Designing a minibinder against a bacterial RelE/StbE family toxin

The target is a type II toxin-antitoxin system mRNA interferase toxin of the RelE/StbE family.

Target sequence: MQARWLRKALRNLEQAHDYIAKDDPEAAIRTALKIQVAVEQLVQFPLMGRVGRVKGTRELVIANTPYFVVYRLKDNTVEILRVLHTSRRYPD

Starting binder sequence: MEEEEIPEKLRKIIEELRKIIEKSGEDDPIFVPNPEGYLLLFKMLLKSPPGKYRKKAFEEVKKRFKKYFPKEWEELLKQ

Computed backbone of the complex, before any changes:
């Protein structure tokens, strides 16, 4: 199984990094790396995320960060659709 | 007036995701191969202040990139 990024998901990753980097450049890199490492894990364990809010998607909370990844499984590929802040997962 | 409600931004994201999922076939959104995630990490590192942590992080990203994308790494070395 392999991974692909929706271009908007890469933009999400960069925006998350840049937001943190204003105050803490080291934390920004740590967060971005943790997200990339989690994508590597999804390639090996594609079902480790939860069934997502949108039908046909799954969601993986990134340990020790306030972010989660929205992804789908298609044609033996993990497709990364969005990287979002956890306040957007279940706002209630 | 300047702040948008979080529910409306979330609703827009949900609608966009539904469109992506429902489009199975020829007009799929543009996806990039996985090495682009690592290339973005290198870009972020170049923007970071130089120092011990940046050097450590660069070596970690390089190690992972070489492990998973050795052919792409060799192509980068040709530059």
């Amino acid at each position: 199984m392999q991974a692909r990024w929706l271009r908007k998901a890469l933009r999400n990753l960069e925006q998350a990094h840049d937001y943190i980097a204003k105050d803490d450049p080291e934390a920004a890199i740590r967060t971005a790396l943790k997200i990339q490492v989690a994508v590597e894990q999804l390639v090996q364990f594609p079902l480790m995320g939860r069934v997502g809010r949108v039908k046909g998607t799954r969601e993986l909370v990134i340990a020790n960060t306030p972010y989660f990844v929205v992804y789908r499984l298609k044609d033996n590929t993990v497709e990364i659709l969005r990287v979002l802040h956890t306040s957007r997962r279940y706002p209630d | 007036m300047e702040e948008e409600e979080i529910p409306e931004k979330l609703r827009k994201i949900i609608e966009e995701l539904r469109k992506i999922i429902e489009k199975s076939g020829e007009d799929d959104p543009i996806f990039v191969p996985n090495p682009e995630g690592y290339l973005l990490l290198f870009k972020m590192l170049l923007k970071s202040p130089p120092g011990k942590y940046r050097k450590k992080a660069f070596e970690e990203v390089k190690k992972r990139f070489k492990k998973y994308f050795p052919k792409e790494w060799e192509e980068l070395l040709k530059q």

All structures and binding effects described here come from computer modelling, and none is measured.

The first step makes the binder swaps Met44Ile/Ser48His, and predicted affinity increases. In the binder's second helix, Met44 lies against target Leu13, Glu14, His17 and Ala32, while the shorter Ile44 keeps only His17. In the following loop, Ser48 hardly reaches the target, but His48 hydrogen-bonds to target His17 and rests against Pro25 and Ile29. The ring plausibly fills unused space, though the binder also shifts its position and neither swap is tested alone. This design becomes the baseline.

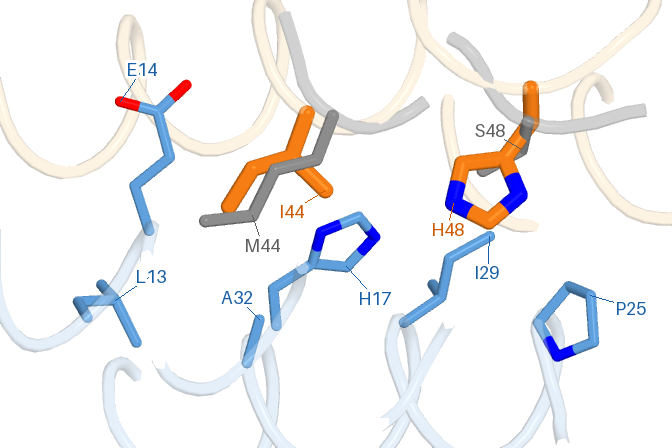
Met44Ile/Ser48His near target His17, Pro25 and Ile29, with old side chains in gray, new ones in orange and target residues in blue. Throughout, dashed lines are the polar contacts of just the one model drawn; the description keeps to bonds found in a majority of the models.

Tyr38Glu/Leu41Ala is predicted to destabilize the complex severely. In the baseline's second helix, Tyr38 leans on target Gln36 and hydrogen-bonds to Glu40, while Leu41 covers target Ala32 and Gln36. The variant cannot be placed reliably, so its contacts are unknown. An acid facing Glu40 and a loss of nonpolar bulk could both contribute. The baseline stays.

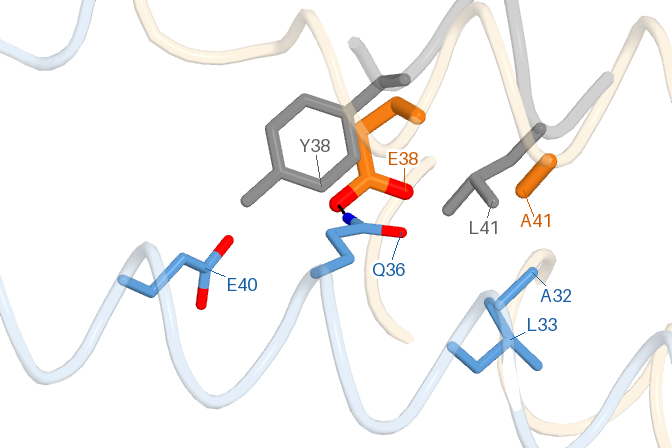
Tyr38Glu/Leu41Ala with target Ala32, Leu33, Gln36 and Glu40.

Arg64Ser, in the binder's third helix, is computed to be unfavorable. Arginine reaches across target Val37 to form a salt bridge with Glu40, whereas serine only grazes the surface. Binder Tyr38 also loses its hydrogen bond to Glu40. Binder Asn34 and Phe69 pick up contacts with that glutamate, but apparently cannot replace a long, positive side chain. Arg64 is retained.

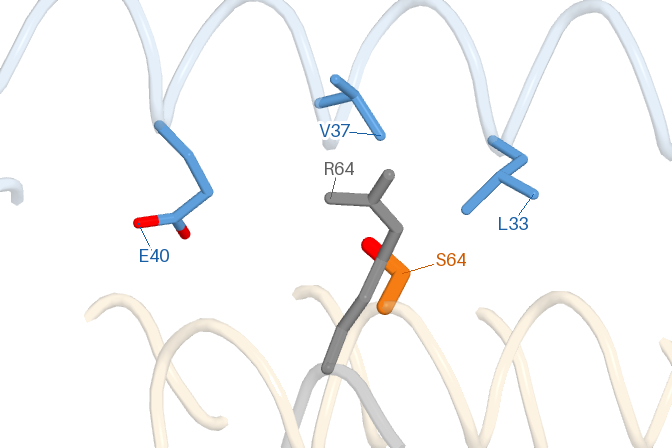
Arg64Ser with target Leu33, Val37 and Glu40.

With Asn34Gly/Leu40Met/Tyr53Lys, the complex is predicted to become more stable. Gly34 gives up asparagine's hydrogen bonds to target Trp5 and Gln36 but keeps the backbone bond to Ala3. Met40 covers the same target patch as leucine: Leu10, Leu13 and Glu14. In the third helix, Tyr53 touches target Ile29 and bonds to the backbone of target Glu26, while Lys53 makes a salt bridge with that glutamate. The charge pair is a possible source of the gain, but the effects cannot be separated. All three swaps join the baseline.

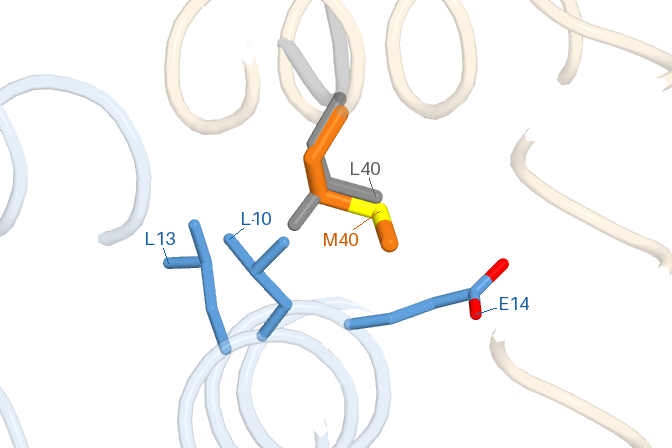
Leu40Met with target Leu10, Leu13 and Glu14.

Predicted affinity decreases sharply with Ile44Glu/Lys53His. Glu44 still touches target His17, but it brings a negative charge close to the acidic Glu14. His53 stays against target Glu26 without the salt bridge, and binder His48 no longer stacks against His17. Both swaps probably make a poorer match for an acidic surface, and neither is kept.

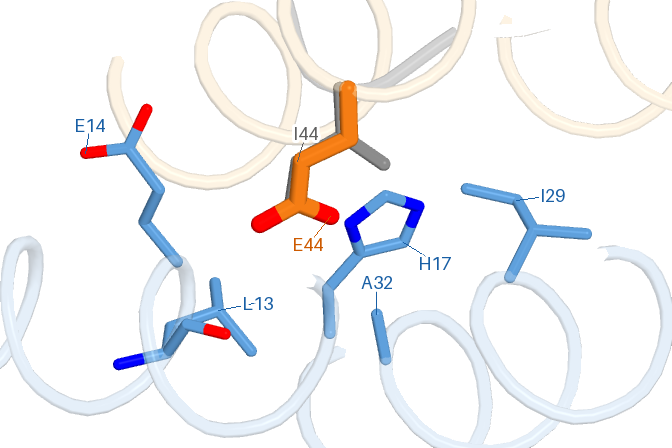
Ile44Glu with target Leu13, Glu14, His17, Ile29 and Ala32.

Lys43Glu is predicted to impair binding. From the second helix, Lys43 forms a salt bridge with target Glu14, and the swap leaves two negative charges close together. Replacing attraction with repulsion is the likely cause, so the baseline keeps its lysine.

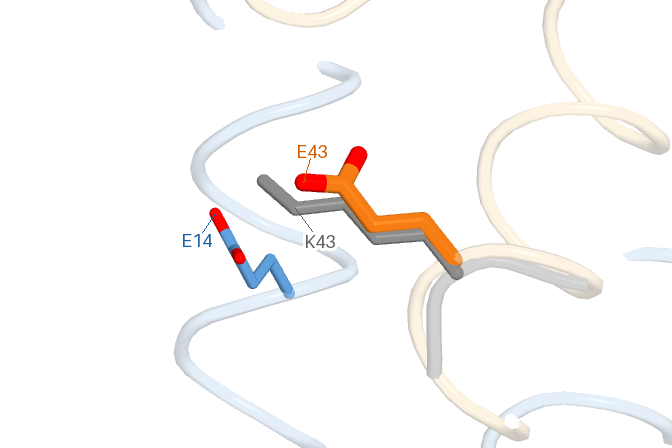
Lys43Glu beside target Glu14.

The next step, Glu26Ala/Leu45Glu, is computed to be highly unfavorable. In the baseline, the binder's loop residue Glu26 touches target Lys8, and Leu45 sits on target Ile29. No dependable binding arrangement emerges for the variant. Pressing a carboxylate against isoleucine would be costly, although the loop swap may also matter. Both are discarded.

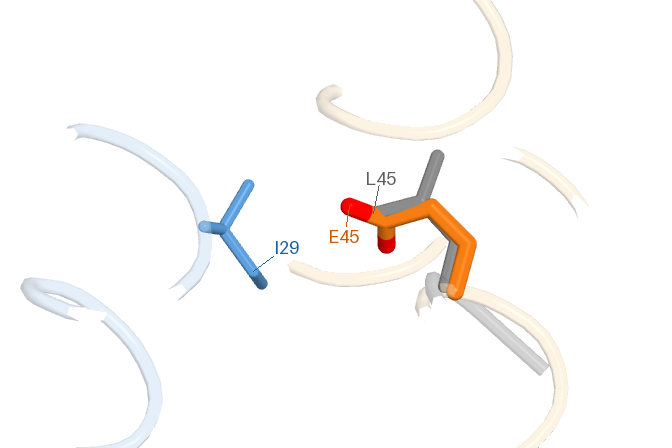
Leu45Glu beside target Ile29.

Val32Ile/Leu41Val lowers predicted affinity. Val32, in the binder's short strand, pairs backbone to backbone with target Trp5 and nestles against it, while Ile32 holds no consistent contact. Val41 only brushes target Ala32 and Gln36, where leucine sits firmly. Each swap changes just one carbon, which suggests that shape matters here as well as nonpolar character. The baseline is unchanged.

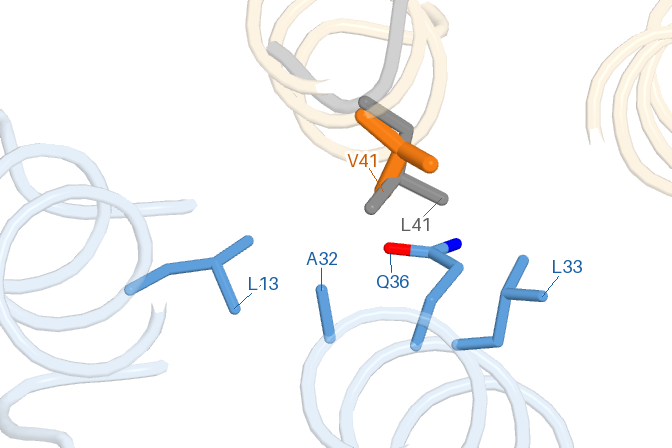
Leu41Val with target Leu13, Ala32, Leu33 and Gln36.

Ile20Asp/Tyr68Ala leaves predicted affinity about the same. In the first helix, Ile20 barely reaches target Arg7, whereas Asp20 finds a salt bridge with target Arg82. In the third helix, Ala68 loses the tyrosine's contact with target Glu40. The gain and loss may cancel, or both may be minor. The swaps are not carried forward.

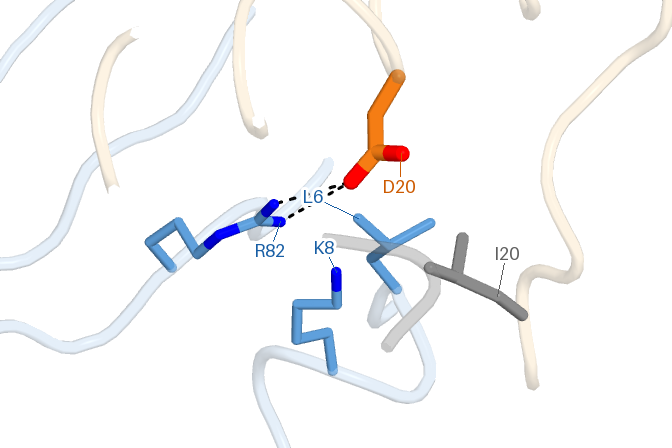
Ile20Asp with target Leu6, Lys8 and Arg82, the old binder overlaid on the new pose.

Glu26Thr/Leu41Tyr is predicted to impair binding heavily. Binder Thr26 loses the contact with target Lys8. Tyr41 actually makes additional contacts, reaching target Leu13 and hydrogen-bonding to the backbone of Ala32 and Gln36, while binder Arg64 slips off Val37. The contacts do not readily explain so large a drop, though a bulky polar ring may fit poorly where leucine sits. The baseline stands.

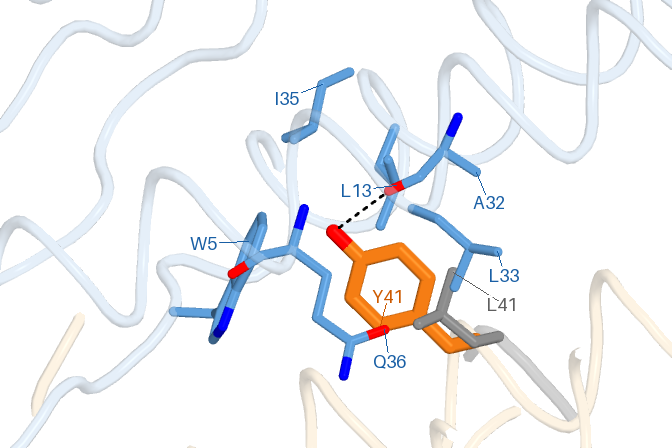
Leu41Tyr among target Trp5, Leu13, Ala32, Leu33, Ile35 and Gln36.

Glu26Asp/Phe31Val/Tyr38Phe is computed to be unfavorable. Binder Asp26 stays on target Lys8 and adds a salt bridge to Arg11. In the strand, however, Phe31 spreads over target Arg4, Trp5, Leu6, Glu79 and Leu81, while Val31 merely skims Arg4. Phe38 remains on target Gln36 but lacks the hydroxyl that bonds to Glu40. These losses seem to outweigh the new charge pair, and none of the swaps is adopted.

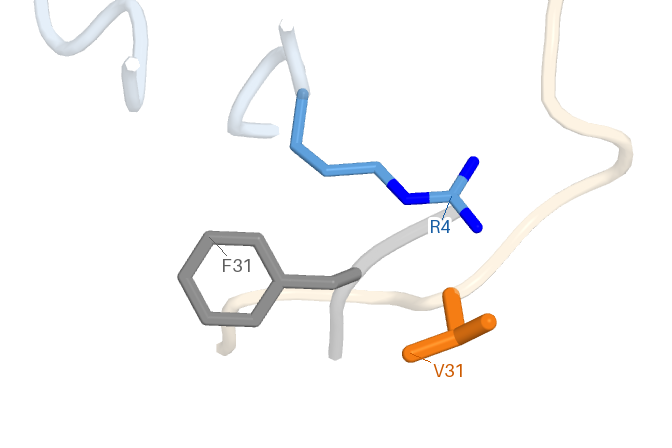
Phe31Val near target Arg4, the old binder overlaid on the new pose.

Tyr38Arg/Lys47Glu is predicted to destabilize the complex greatly. Baseline Lys47, late in the second helix, bridges to target Glu14 and Asp18, and Tyr38 bonds to target Glu40. The variant has no trustworthy placement to inspect. An acid at position 47 would probably repel both of the lysine's partners, and arginine may be a poor substitute for the ring at 38. Both original residues remain.

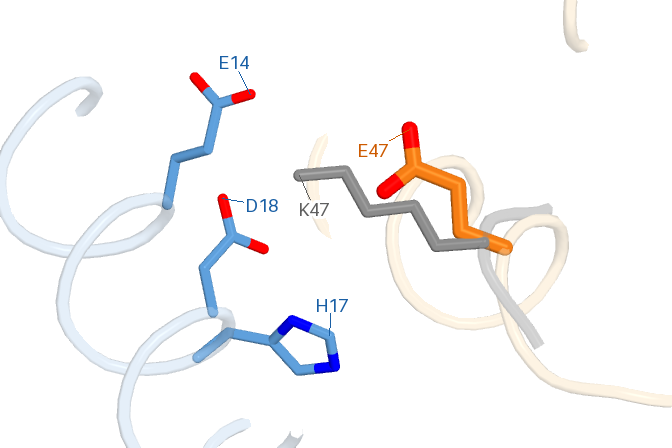
Lys47Glu with target Glu14, His17 and Asp18.

Asp27Ile/His48Leu brings a large decrease in predicted affinity. Neither residue at loop position 27 holds a steady contact with the target in this comparison. Leu48 keeps the nonpolar contacts with target Pro25 and Ile29 but loses His17 altogether, including the hydrogen bond. This suggests that position 48 needs a polar group as well as bulk, although the other swap could disturb its own loop. The pair is dropped.

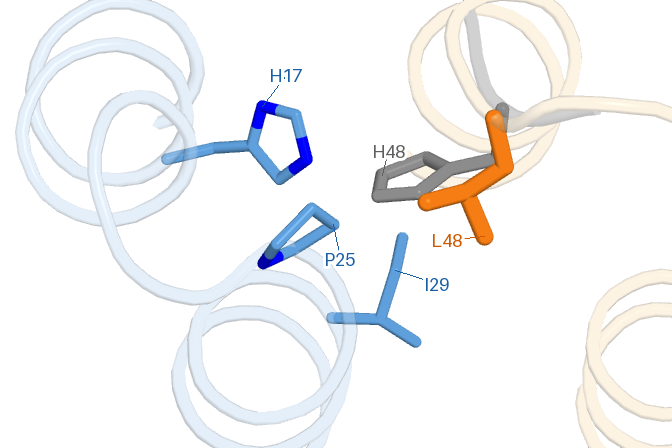
His48Leu with target His17, Pro25 and Ile29.

Pro35Ser is predicted to stabilize the complex. Near the start of the second helix, neither proline nor serine has a lasting contact with the target. Next door, though, binder Gly34 gains a backbone hydrogen bond to target Trp5. Removing proline's rigid ring may let this stretch settle more closely against the target. Ser35 enters the baseline.

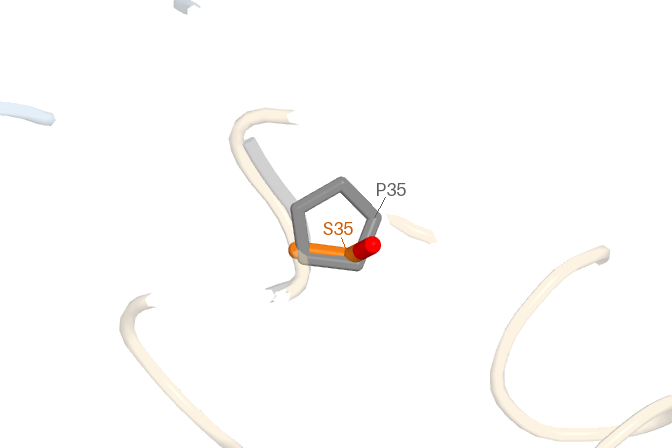
Pro35Ser, with no target residue close enough to be drawn.

Leu17Phe/Phe31Leu is predicted to improve binding. Leu17, in the first helix, has no steady target contact in the baseline, and Phe17 only lightly touches target Leu10. Leu31 covers less than phenylalanine but holds on to target Leu6 and Glu79, which the earlier valine does not. Elsewhere, binder Asp28 gains a salt bridge with target Arg7, and Tyr38 gains a hydrogen bond to Gln36. The benefit may come from this resettling, and both swaps are carried forward.

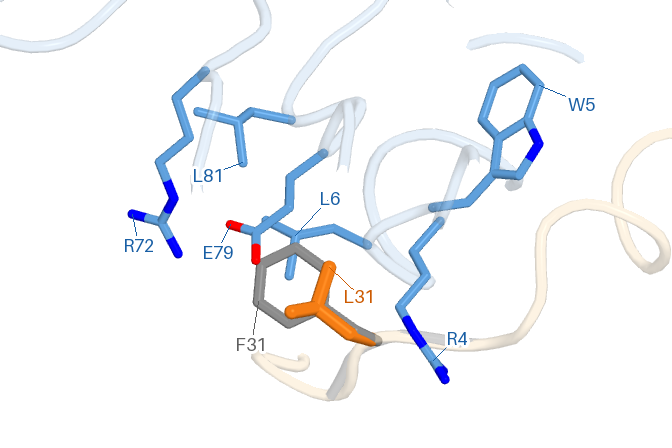
Phe31Leu with target Arg4, Trp5, Leu6, Arg72, Glu79 and Leu81.

Glu2Ser is computed to be essentially neutral. The position lies in the binder's N-terminal tail, where neither side chain engages the target, which likely explains the indifference. The baseline keeps Glu2.

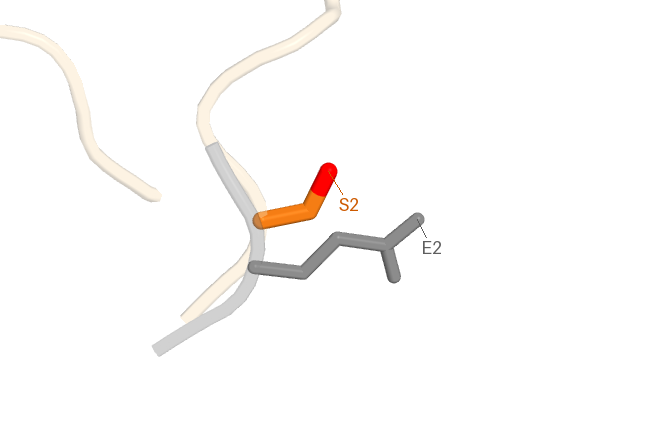
Glu2Ser, with no target residue near enough to be shown.

Predicted affinity hardly moves with Ile30Glu. Just before the binder's strand, both residues make the same backbone hydrogen bond with target Arg7, and glutamate trades isoleucine's side-chain packing for a salt bridge to that arginine. The exchange appears even, perhaps because binder Asp28 already pairs with the charge. Ile30 stays.

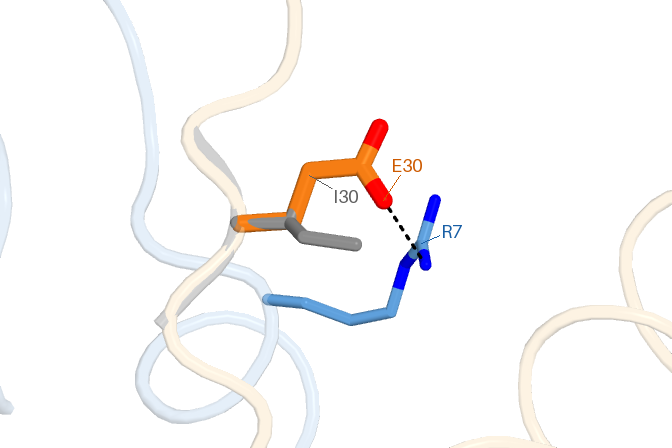
Ile30Glu beside target Arg7.

Val32Pro is predicted to impair binding. Proline has no backbone NH to donate, and the strand pairing with target Trp5 disappears along with valine's side-chain contact. Binder Ile30 also loses its backbone bond to target Arg7, and Asp27 its salt bridge to Lys8. As with Ile32, the likely problem is a disturbed fit along the target's strand. Valine is kept.

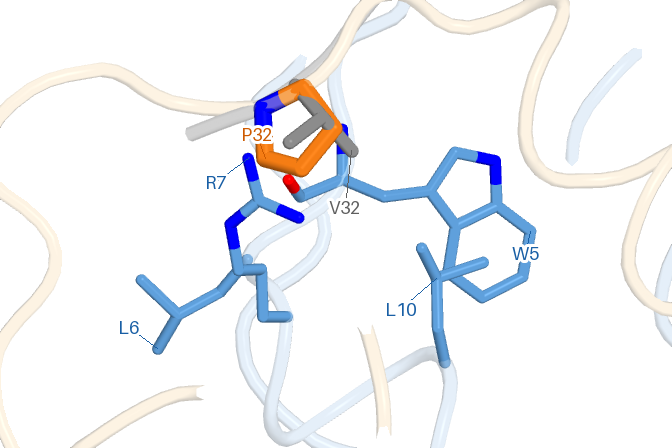
Val32Pro with target Trp5, Leu6, Arg7 and Leu10.

The best design overall carries Leu17Phe/Phe31Leu/Asn34Gly/Pro35Ser/Leu40Met/Met44Ile/Ser48His/Tyr53Lys. Its predicted binding is far better than that of the starting design, and its interface is modelled with confidence.

Final binder sequence: MEEEEIPEKLRKIIEEFRKIIEKSGEDDPILVPGSEGYLMLFKILLKHPPGKKRKKAFEEVKKRFKKYFPKEWEELLKQ

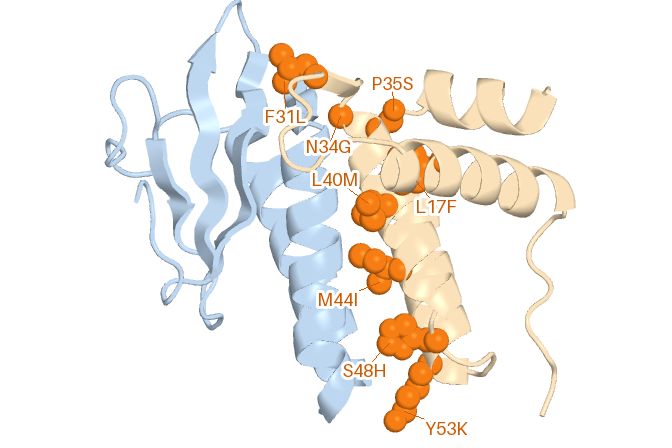
The whole final complex, with the target in pale blue, the binder in pale orange and side chains that differ from the start as orange spheres.

Against this target, the predictions favor a binder that pairs along the N-terminal strand and lays a helix across the neighboring helical face. Binder positions 30, 32 and 34 supply backbone hydrogen bonds to target Arg7, Trp5 and Ala3. Valine suits position 32, position 30 accepts isoleucine or glutamate, and serine is preferred to proline at 35. Leucine or phenylalanine at 31 reaches target Leu6 and Glu79.

On the helical face, the favored designs place nonpolar side chains at binder positions 40, 41, 44 and 45, covering target Leu10, Leu13, His17, Ile29 and Ala32. Every variant that replaces Leu41 or Tyr38 fares worse, though always with other swaps present. Tyr38 offers a hydroxyl to target Gln36 and Glu40, and His48 combines packing on Pro25 and Ile29 with a hydrogen bond to His17.

Around that patch, the predictions favor positive charges: binder Lys43 and Lys47 facing target Glu14 and Asp18, Lys53 facing Glu26, and Arg64 facing Glu40. The binder's acidic Asp27 and Asp28 meet target Lys8 and Arg7. The changes to avoid, on this computed evidence, are acids facing the target's acidic or nonpolar helical surfaces, shortening Arg64 to serine, and proline within the paired strand.